Reshaping a minibinder against a nucleotidyl transferase domain protein

The starting design is an 86-residue minibinder that lays its second helix and fifth strand against a largely helical patch of its target, a polymerase nucleotidyl transferase domain-containing protein from Actinomycetes. Every structure and binding outcome here is predicted, not measured.

Target sequence: MTTDPTTSEALRARIAERRDEIEVVLRRYGATNLRLFGSVARGTATHQSDIDLMVDLSPSADNELLRVAGLTEELGDLLGTGVDVVAPTLLRETVSATAMSDAISV

Starting binder sequence: SFFDELEDVAEEYRPSGKFTLSFDGDTAIIDFKSGVTVEFEPDPDDPDFMNMIIIDPDGNEEVVRFPATEGLARQLFRQVYKVYAQ

Modelled complex:
Amino acid sequence: MTTDPTTSEALRARIAERRDEIEVVLRRYGATNLRLFGSVARGTATHQSDIDLMVDLSPSADNELLRVAGLTEELGDLLGTGVDVVAPTLLRETVSATAMSDAISV
Amino acid sequence: SFFDELEDVAEEYRPSGKFTLSFDGDTAIIDFKSGVTVEFEPDPDDPDFMNMIIIDPDGNEEVVRFPATEGLARQLFRQVYKVYAQ
């Protein structure tokens, strides 16, 4: 098997090429500070890898779980591949509320 | 439908053993081993809307009303699971 580092490069290039469209979606959900992490960021993605994205969420009356779910759906459609969006403040808030649980069972 | 999508994605995660999905009438009930319950039921006033009810182990409820669009059940389950499954 030639591990194909170009899969990660191609996915990063796709994000860069469509960054303006991604920004429109982010703004609709009140999301900022888009960050890539996981296998695509490390250069180890496979054809089966999701693109792992992290955002900060501005304060809103809308439920944060819904906002992240909507982001995941719309960005996945836009990028034509699996996307997984996380918001660290949401996870930390739930960890604080349930302090003994390991919120990261990714 | 929303419930069909929900059942499909829940089946993908069922082997983890971290939750159960059941139905009581028009309400889908997800019980997490963490003690959190998440329920989904159709909005009684608008068939295009769903209500999500999040019940913490102390019995406190948050109710979230949202339009049930295609694909949302899958992504919402994934986020709920990420947050509430231990």
């Amino acid at each position: 098997m030639t591990t194909d580092p170009t899969t990660s490069e191609a996915l990063r290039a796709r994000i860069a090429e469509r960054r303006d469209e991604i920004e429109v979606v982010l703004r609709r959900y009140g999301a900022t500070n888009l960050r890539l992490f996981g296998s695509v960021a490390r250069g180890t993605a496979t054809h089966q890898s999701d693109i792992d994205l992290m955002v900060d969420l501005s304060p809103s009356a809308d439920n944060e779980l819904l906002r992240v779910a909507g982001l995941t759906e719309e960005l996945g459609d836009l990028l034509g591949t699996g996307v997984d969006v996380v918001a660290p403040t949401l996870l930390r808030e739930t960890v604080s509320a349930t302090a003994m649980s390991d919120a990261i069972s990714v | 439908s929303f419930f069909d999508e929900l059942e499909d994605v829940a089946e993908e995660y069922r082997p983890s053993g971290k939750f159960t999905l059941s139905f009581d009438g028009d309400t889908a009930i997800i019980d997490f081993k963490s003690g959190v319950t998440v329920e989904f039921e159709p909005d009684p006033d608008d068939p295009d809307f769903m209500n999500m009810i999040i019940i913490d182990p102390d019995g406190n409820e948050e109710v979230v009303r949202f339009p049930a669009t295609e694909g949302l059940a899958r992504q919402l389950f994934r986020q709920v699971y990420k947050v509430y499954a231990q």

Binder residues Phe66, Leu72, Leu76, Val83 and Tyr84 cover a nonpolar surface formed by target Leu65, Leu66, Ala69 and Leu90, with binder Gln75 and Gln79 alongside. Binder Glu62 hydrogen-bonds to target Asn63, while binder Arg78 and Lys82 form salt bridges with target Asp50 and Asp84, respectively. Each mutant is made from the reference, the best design so far, and residues belong to the binder unless assigned to the target.

The first mutant carries p.Phe2Arg, at a loop position with no lasting target contact. It comes out ahead in the prediction and becomes the reference. Arg2 makes no steady contact either, and Arg78 loses its salt bridge, so the contacts do not explain the gain.

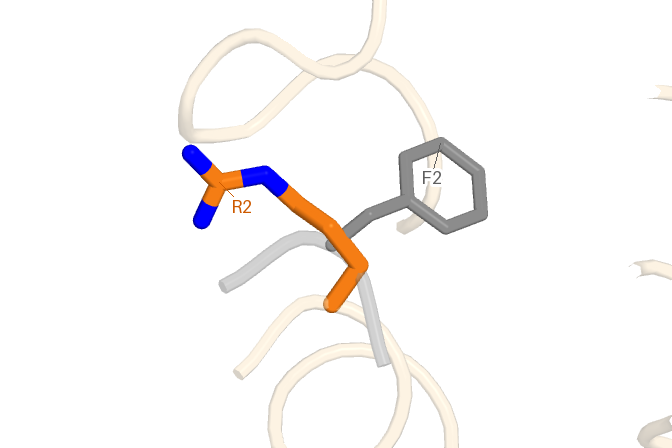
The p.Phe2Arg site, with the old side chain gray and the new one orange; target residues, blue in close-ups, are too distant to appear. Dashes in these pictures mark polar contacts in a single prediction; the text goes by what most predictions agree on, which may be fewer bonds.

Next, p.Gln75Tyr, p.Gln79Met and p.Tyr84Met alter the second helix. Gln75 lies against target Ala69, Thr72 and Glu73, hydrogen-bonding to the last; Gln79 meets target Val68 and Ala69; Tyr84 grazes target Leu65. The result is a large predicted loss, with no reliable placement of the binder. The glutamines may offer a fit and polarity that their replacements lack, though no swap is tested alone.

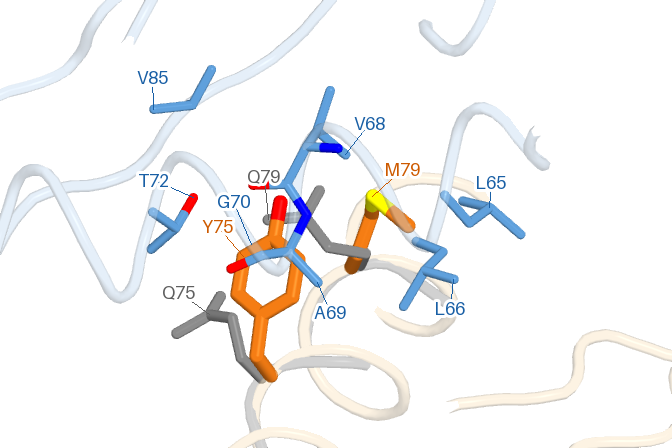
Swaps p.Gln79Met and p.Gln75Tyr, overlaid on the reference pose near target Val68, Ala69 and Thr72.

The single swap p.Leu72Ala shortens a side chain resting on target Leu66 and Ala69. This mutant falls far behind in the prediction and has no dependable binding position. Alanine's methyl group probably cannot cover the nonpolar surface that leucine buries.

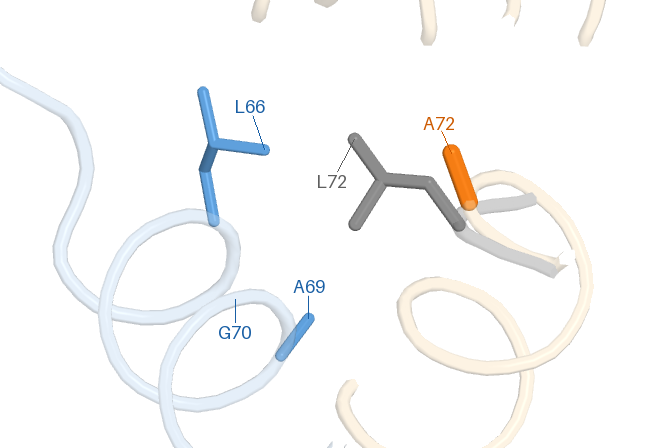
Swap p.Leu72Ala, overlaid on the reference pose beside target Leu66, Ala69 and Gly70.

Another mutant pairs p.Arg65Met with p.Val83Ile. Arg65, on the fifth strand, brushes target Leu66, and Val83, late in the second helix, contacts target Leu90. A large predicted loss follows. Met65 keeps the light contact, while Ile83 meets target Leu65 instead of Leu90. That shift may matter, but so may losing the arginine.

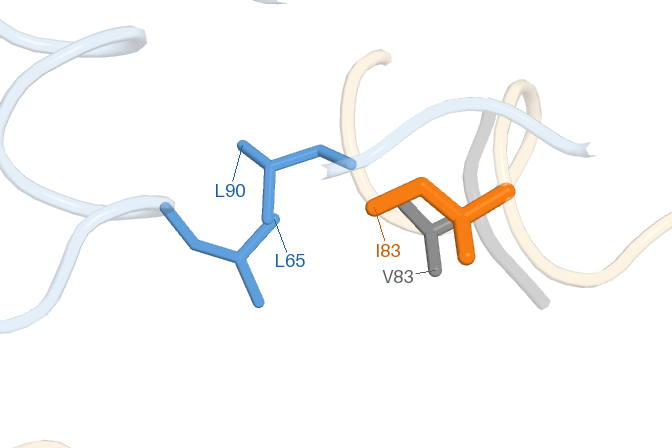
Swap p.Val83Ile with target Leu65 and Leu90.

The swaps p.Glu62Gln, p.Val83Leu and p.Gln86Tyr change the residues that meet target Asn63, Leu90 and Arg92, respectively. Together they come out behind in the prediction. Leu83 reaches target Leu65 and Leu90, and Tyr86 stays against target Arg92, but Gln62 lacks the hydrogen bond and Gln79 leaves target Ala69. These losses may outweigh the added packing.

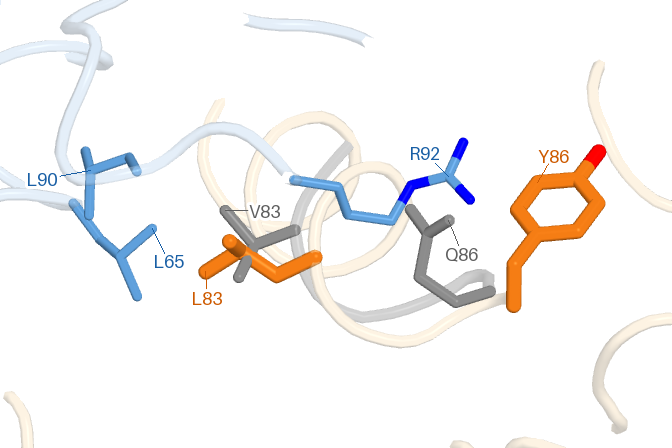
Swaps p.Val83Leu and p.Gln86Tyr with target Leu65, Leu90 and Arg92.

In the second helix, p.Glu70Leu is now combined with p.Leu72Ala. Glu70 skims target Glu73, while Leu72 covers target Leu66 and Ala69. The predicted loss is large, and the binder's position is uncertain. Shortening Leu72 was enough to do this alone, and the added leucine evidently does not compensate.

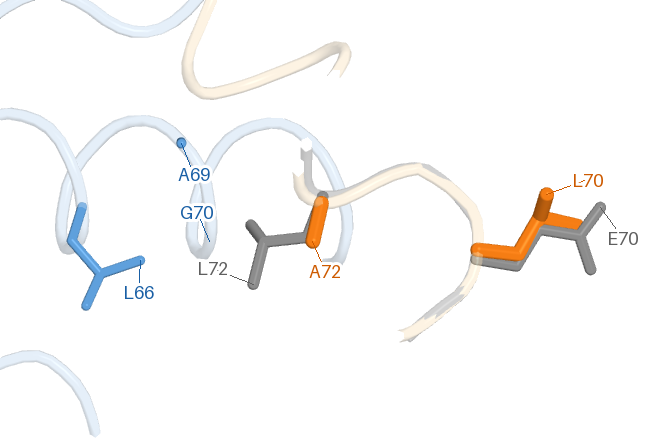
Swaps p.Leu72Ala and p.Glu70Leu, overlaid on the reference pose near target Leu66, Ala69 and Gly70.

With p.Gln79Phe, an aromatic ring replaces the amide side chain lying against target Val68 and Ala69. The prediction puts this mutant far behind, without a convincing complex. A rigid, bulky ring probably fits poorly where a flexible glutamine sat.

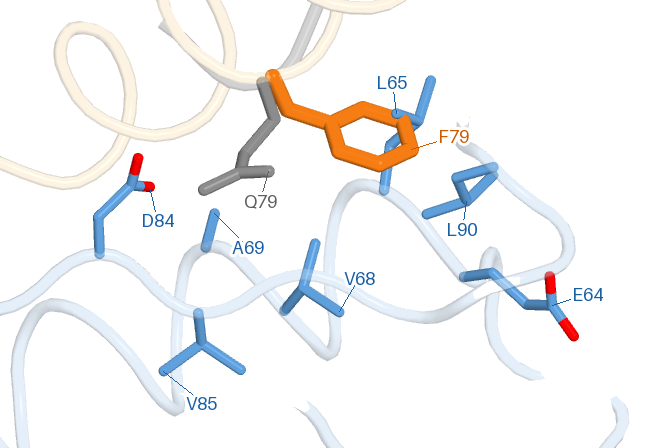
Swap p.Gln79Phe, overlaid on the reference pose among target residues including Val68, Ala69 and Val85.

The next mutant combines p.Phe66Met, p.Gly71His and p.Leu72Val. Phe66 and Leu72 share target Leu66, Leu72 also meets target Ala69, and Gly71 just reaches target Glu73. The outcome is a large predicted loss, with no trustworthy arrangement of the pair. Thinner packing around target Leu66 is a plausible cause, although the histidine could contribute.

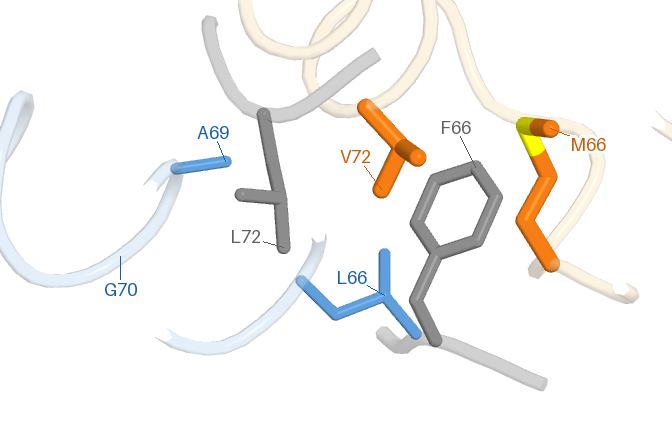
Swaps p.Leu72Val and p.Phe66Met with target Leu66, Ala69 and Gly70.

The swaps p.Tyr13Phe and p.Ala73Leu fall in the first and second helices, at sites without steady target contact. They bring a predicted gain, and both enter the reference. Neither new residue engages the target, but Tyr84 settles onto target Leu65 and Gln75 loses its hydrogen bond to target Glu73. The more hydrophobic pair may act through the binder's own packing.

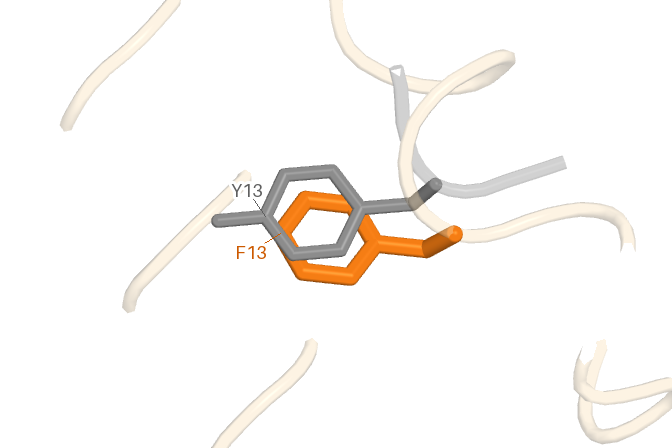
The p.Tyr13Phe site, with no target residue near enough to draw.

The swap p.Gln79Asn removes one methylene from a residue that, in this reference, touches target Val68 and Ala69 and hydrogen-bonds to the backbone of target Val85. It comes out behind in the prediction. Asn79 bonds to the backbone of target Leu65 instead, giving up the old packing, and Tyr84 loosens from that same leucine. Keeping the amide is apparently insufficient without glutamine's reach.

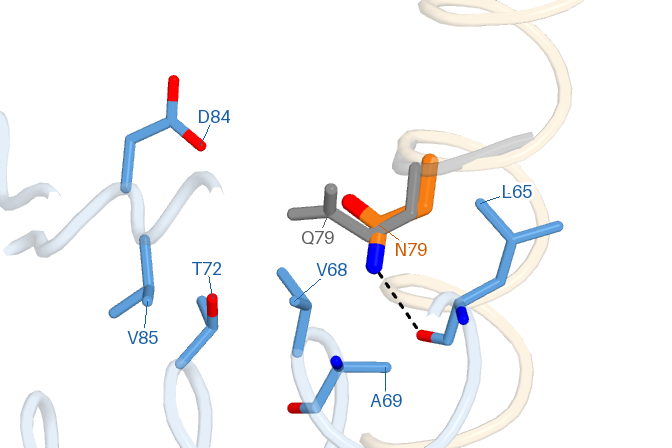
Swap p.Gln79Asn with target Leu65, Val68, Ala69 and Val85.

The pair p.Leu72Ile and p.Val83Leu reshapes two nonpolar residues, the first on target Leu66 and Ala69, the second on target Leu65 and Leu90. A predicted loss results. Leu83 retains both partners, but Ile72 only grazes target Leu66, Ala69, Gly70 and Glu73, and Tyr84 loses its packing. Branching nearer the backbone may suit position 72 poorly, though the swaps are not separated.

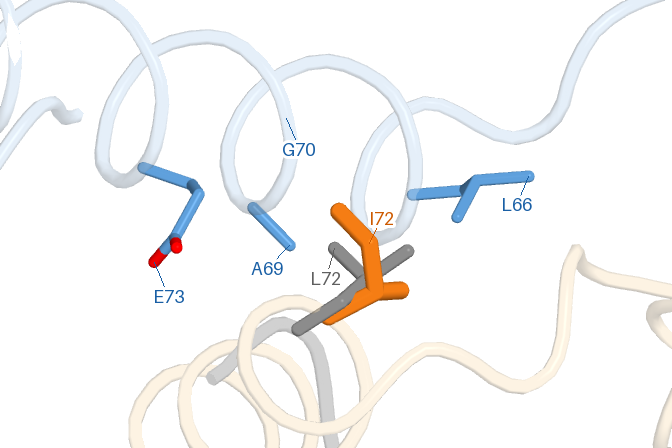
Swap p.Leu72Ile with target Leu66, Ala69, Gly70 and Glu73.

A mutant bearing p.Glu62Tyr, p.Leu72Asn and p.Val83Met changes the same two packing residues along with the hydrogen-bond partner of target Asn63. It lands far behind in the prediction and cannot be placed with confidence. A polar amide facing target Leu66 is one likely liability, but any of the swaps could contribute.

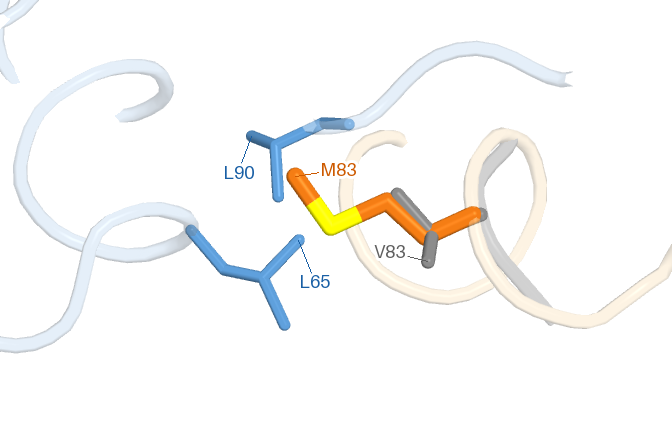
Swap p.Val83Met, overlaid on the reference pose beside target Leu65 and Leu90.

On the first and second strands, p.Leu21Phe and p.Ile30Val replace residues with no regular target partner. The prediction is essentially level, so the reference stands. The new residues also stay off the interface, and the fold seems to tolerate them.

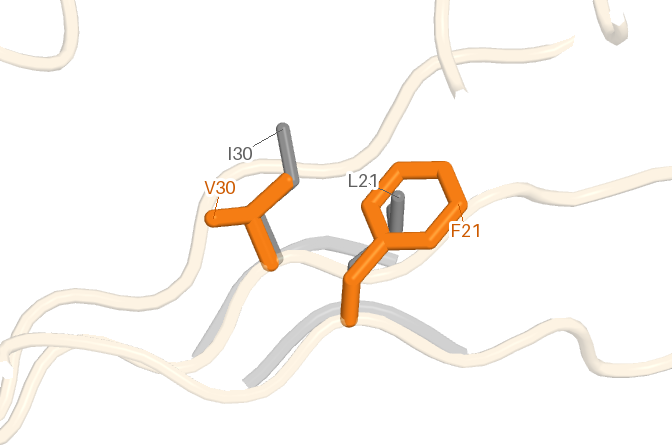
The p.Leu21Phe and p.Ile30Val sites, with no target residue in range.

Two loop swaps, p.Asp26Asn and p.Ala68Gly, accompany p.Tyr81Leu in the second helix; none of the old residues steadily touches the target. This mutant comes out ahead in the prediction and becomes the reference. Its new residues add no lasting contact, while Gln79 loses its backbone hydrogen bond and Tyr84 eases off target Leu65. The contacts leave this gain unexplained.

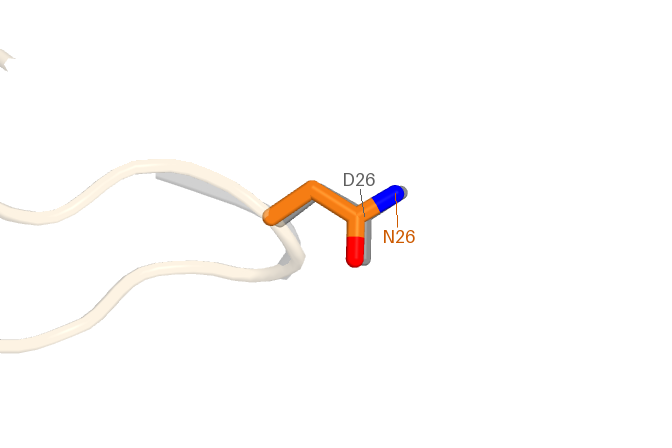
The p.Asp26Asn site, too far from the target for its residues to appear.

Next come p.Arg74Leu and p.Tyr84Ser. In the current reference, Arg74 forms a salt bridge with target Glu73, and Tyr84 lightly touches target Leu65. The pair gives a predicted loss. Neither replacement holds a target contact, so the missing charge pair is a reasonable suspect, though removing the ring may also count.

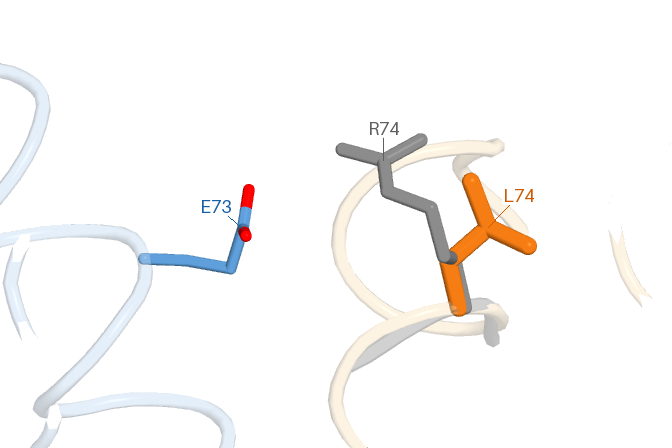
Swap p.Arg74Leu with target Glu73.

On the fourth strand, p.Met52Ile replaces a residue that brushes target Asn63. The mutant comes out behind in the prediction. Ile52 loses that touch, but so faint a contact may not be the whole explanation; the branched side chain could also disturb local packing.

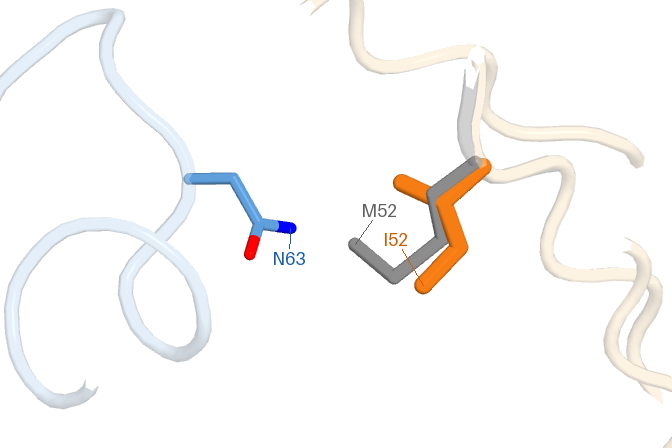
Swap p.Met52Ile with target Asn63.

The reversion p.Asn26Asp is combined with p.Ile30Val and the loop swap p.Pro44Lys, all at sites lacking steady target contact. The prediction is about unchanged, and the reference is kept. The replacements likewise find no target partner, and the result hints that Asn26 is not essential to the earlier gain.

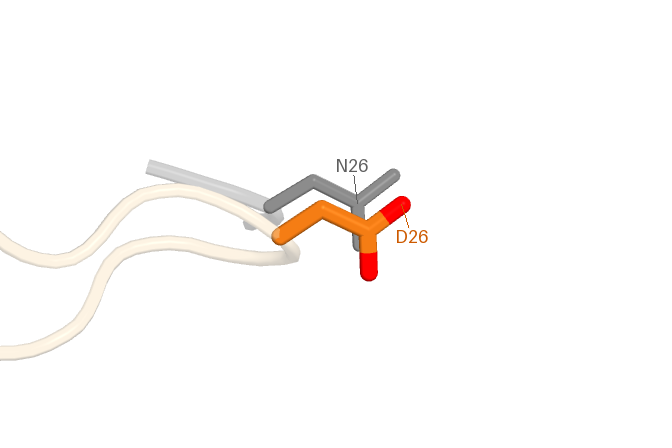
The p.Asn26Asp site, with no target residue close enough to show.

The best design therefore carries p.Phe2Arg, p.Tyr13Phe, p.Asp26Asn, p.Ala68Gly, p.Ala73Leu and p.Tyr81Leu. It shows a large predicted gain over the start and a confidently modelled interface. None of these residues steadily contacts the target, so their combined benefit is presumably indirect.

Final binder sequence: SRFDELEDVAEEFRPSGKFTLSFDGNTAIIDFKSGVTVEFEPDPDDPDFMNMIIIDPDGNEEVVRFPGTEGLLRQLFRQVLKVYAQ

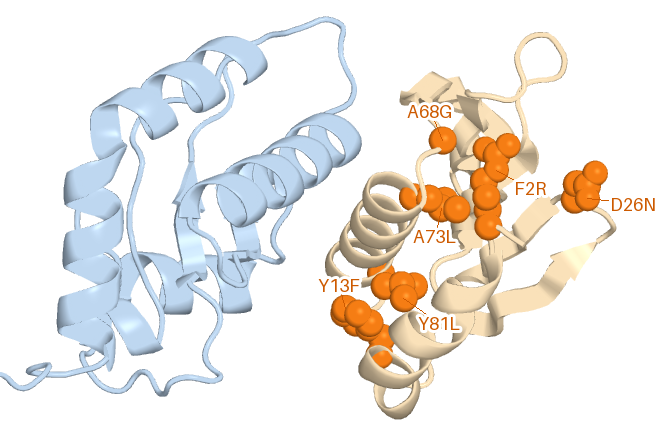
The final complex, with the target pale blue, the binder pale orange and side chains that differ from the start as orange spheres.

Against this target, the predictions favor a closely fitted nonpolar center. Leucine at binder position 72 covers target Leu66 and Ala69, and every mutant replacing it falls behind. Val64, Phe66 and Leu76 extend that surface, although none is tested alone. Glutamine at 79 appears to have the length and shape for target Val68 and Ala69, even without its backbone hydrogen bond. Valine at 83 covers target Leu65 and Leu90; larger residues there appear only in losing mutants, always with other swaps.

Around this center, the favored design keeps polar partners: Glu62 for target Asn63, Arg74 and Gln75 for target Glu73, and Lys82 for target Asp84. The predictions argue against shrinking Leu72, making Gln79 shorter or aromatic, putting isoleucine at 52, or adopting combinations that strip the polar partners from target Asn63 or Glu73. They favor preserving the contact face and seeking gains in the supporting helices and loops.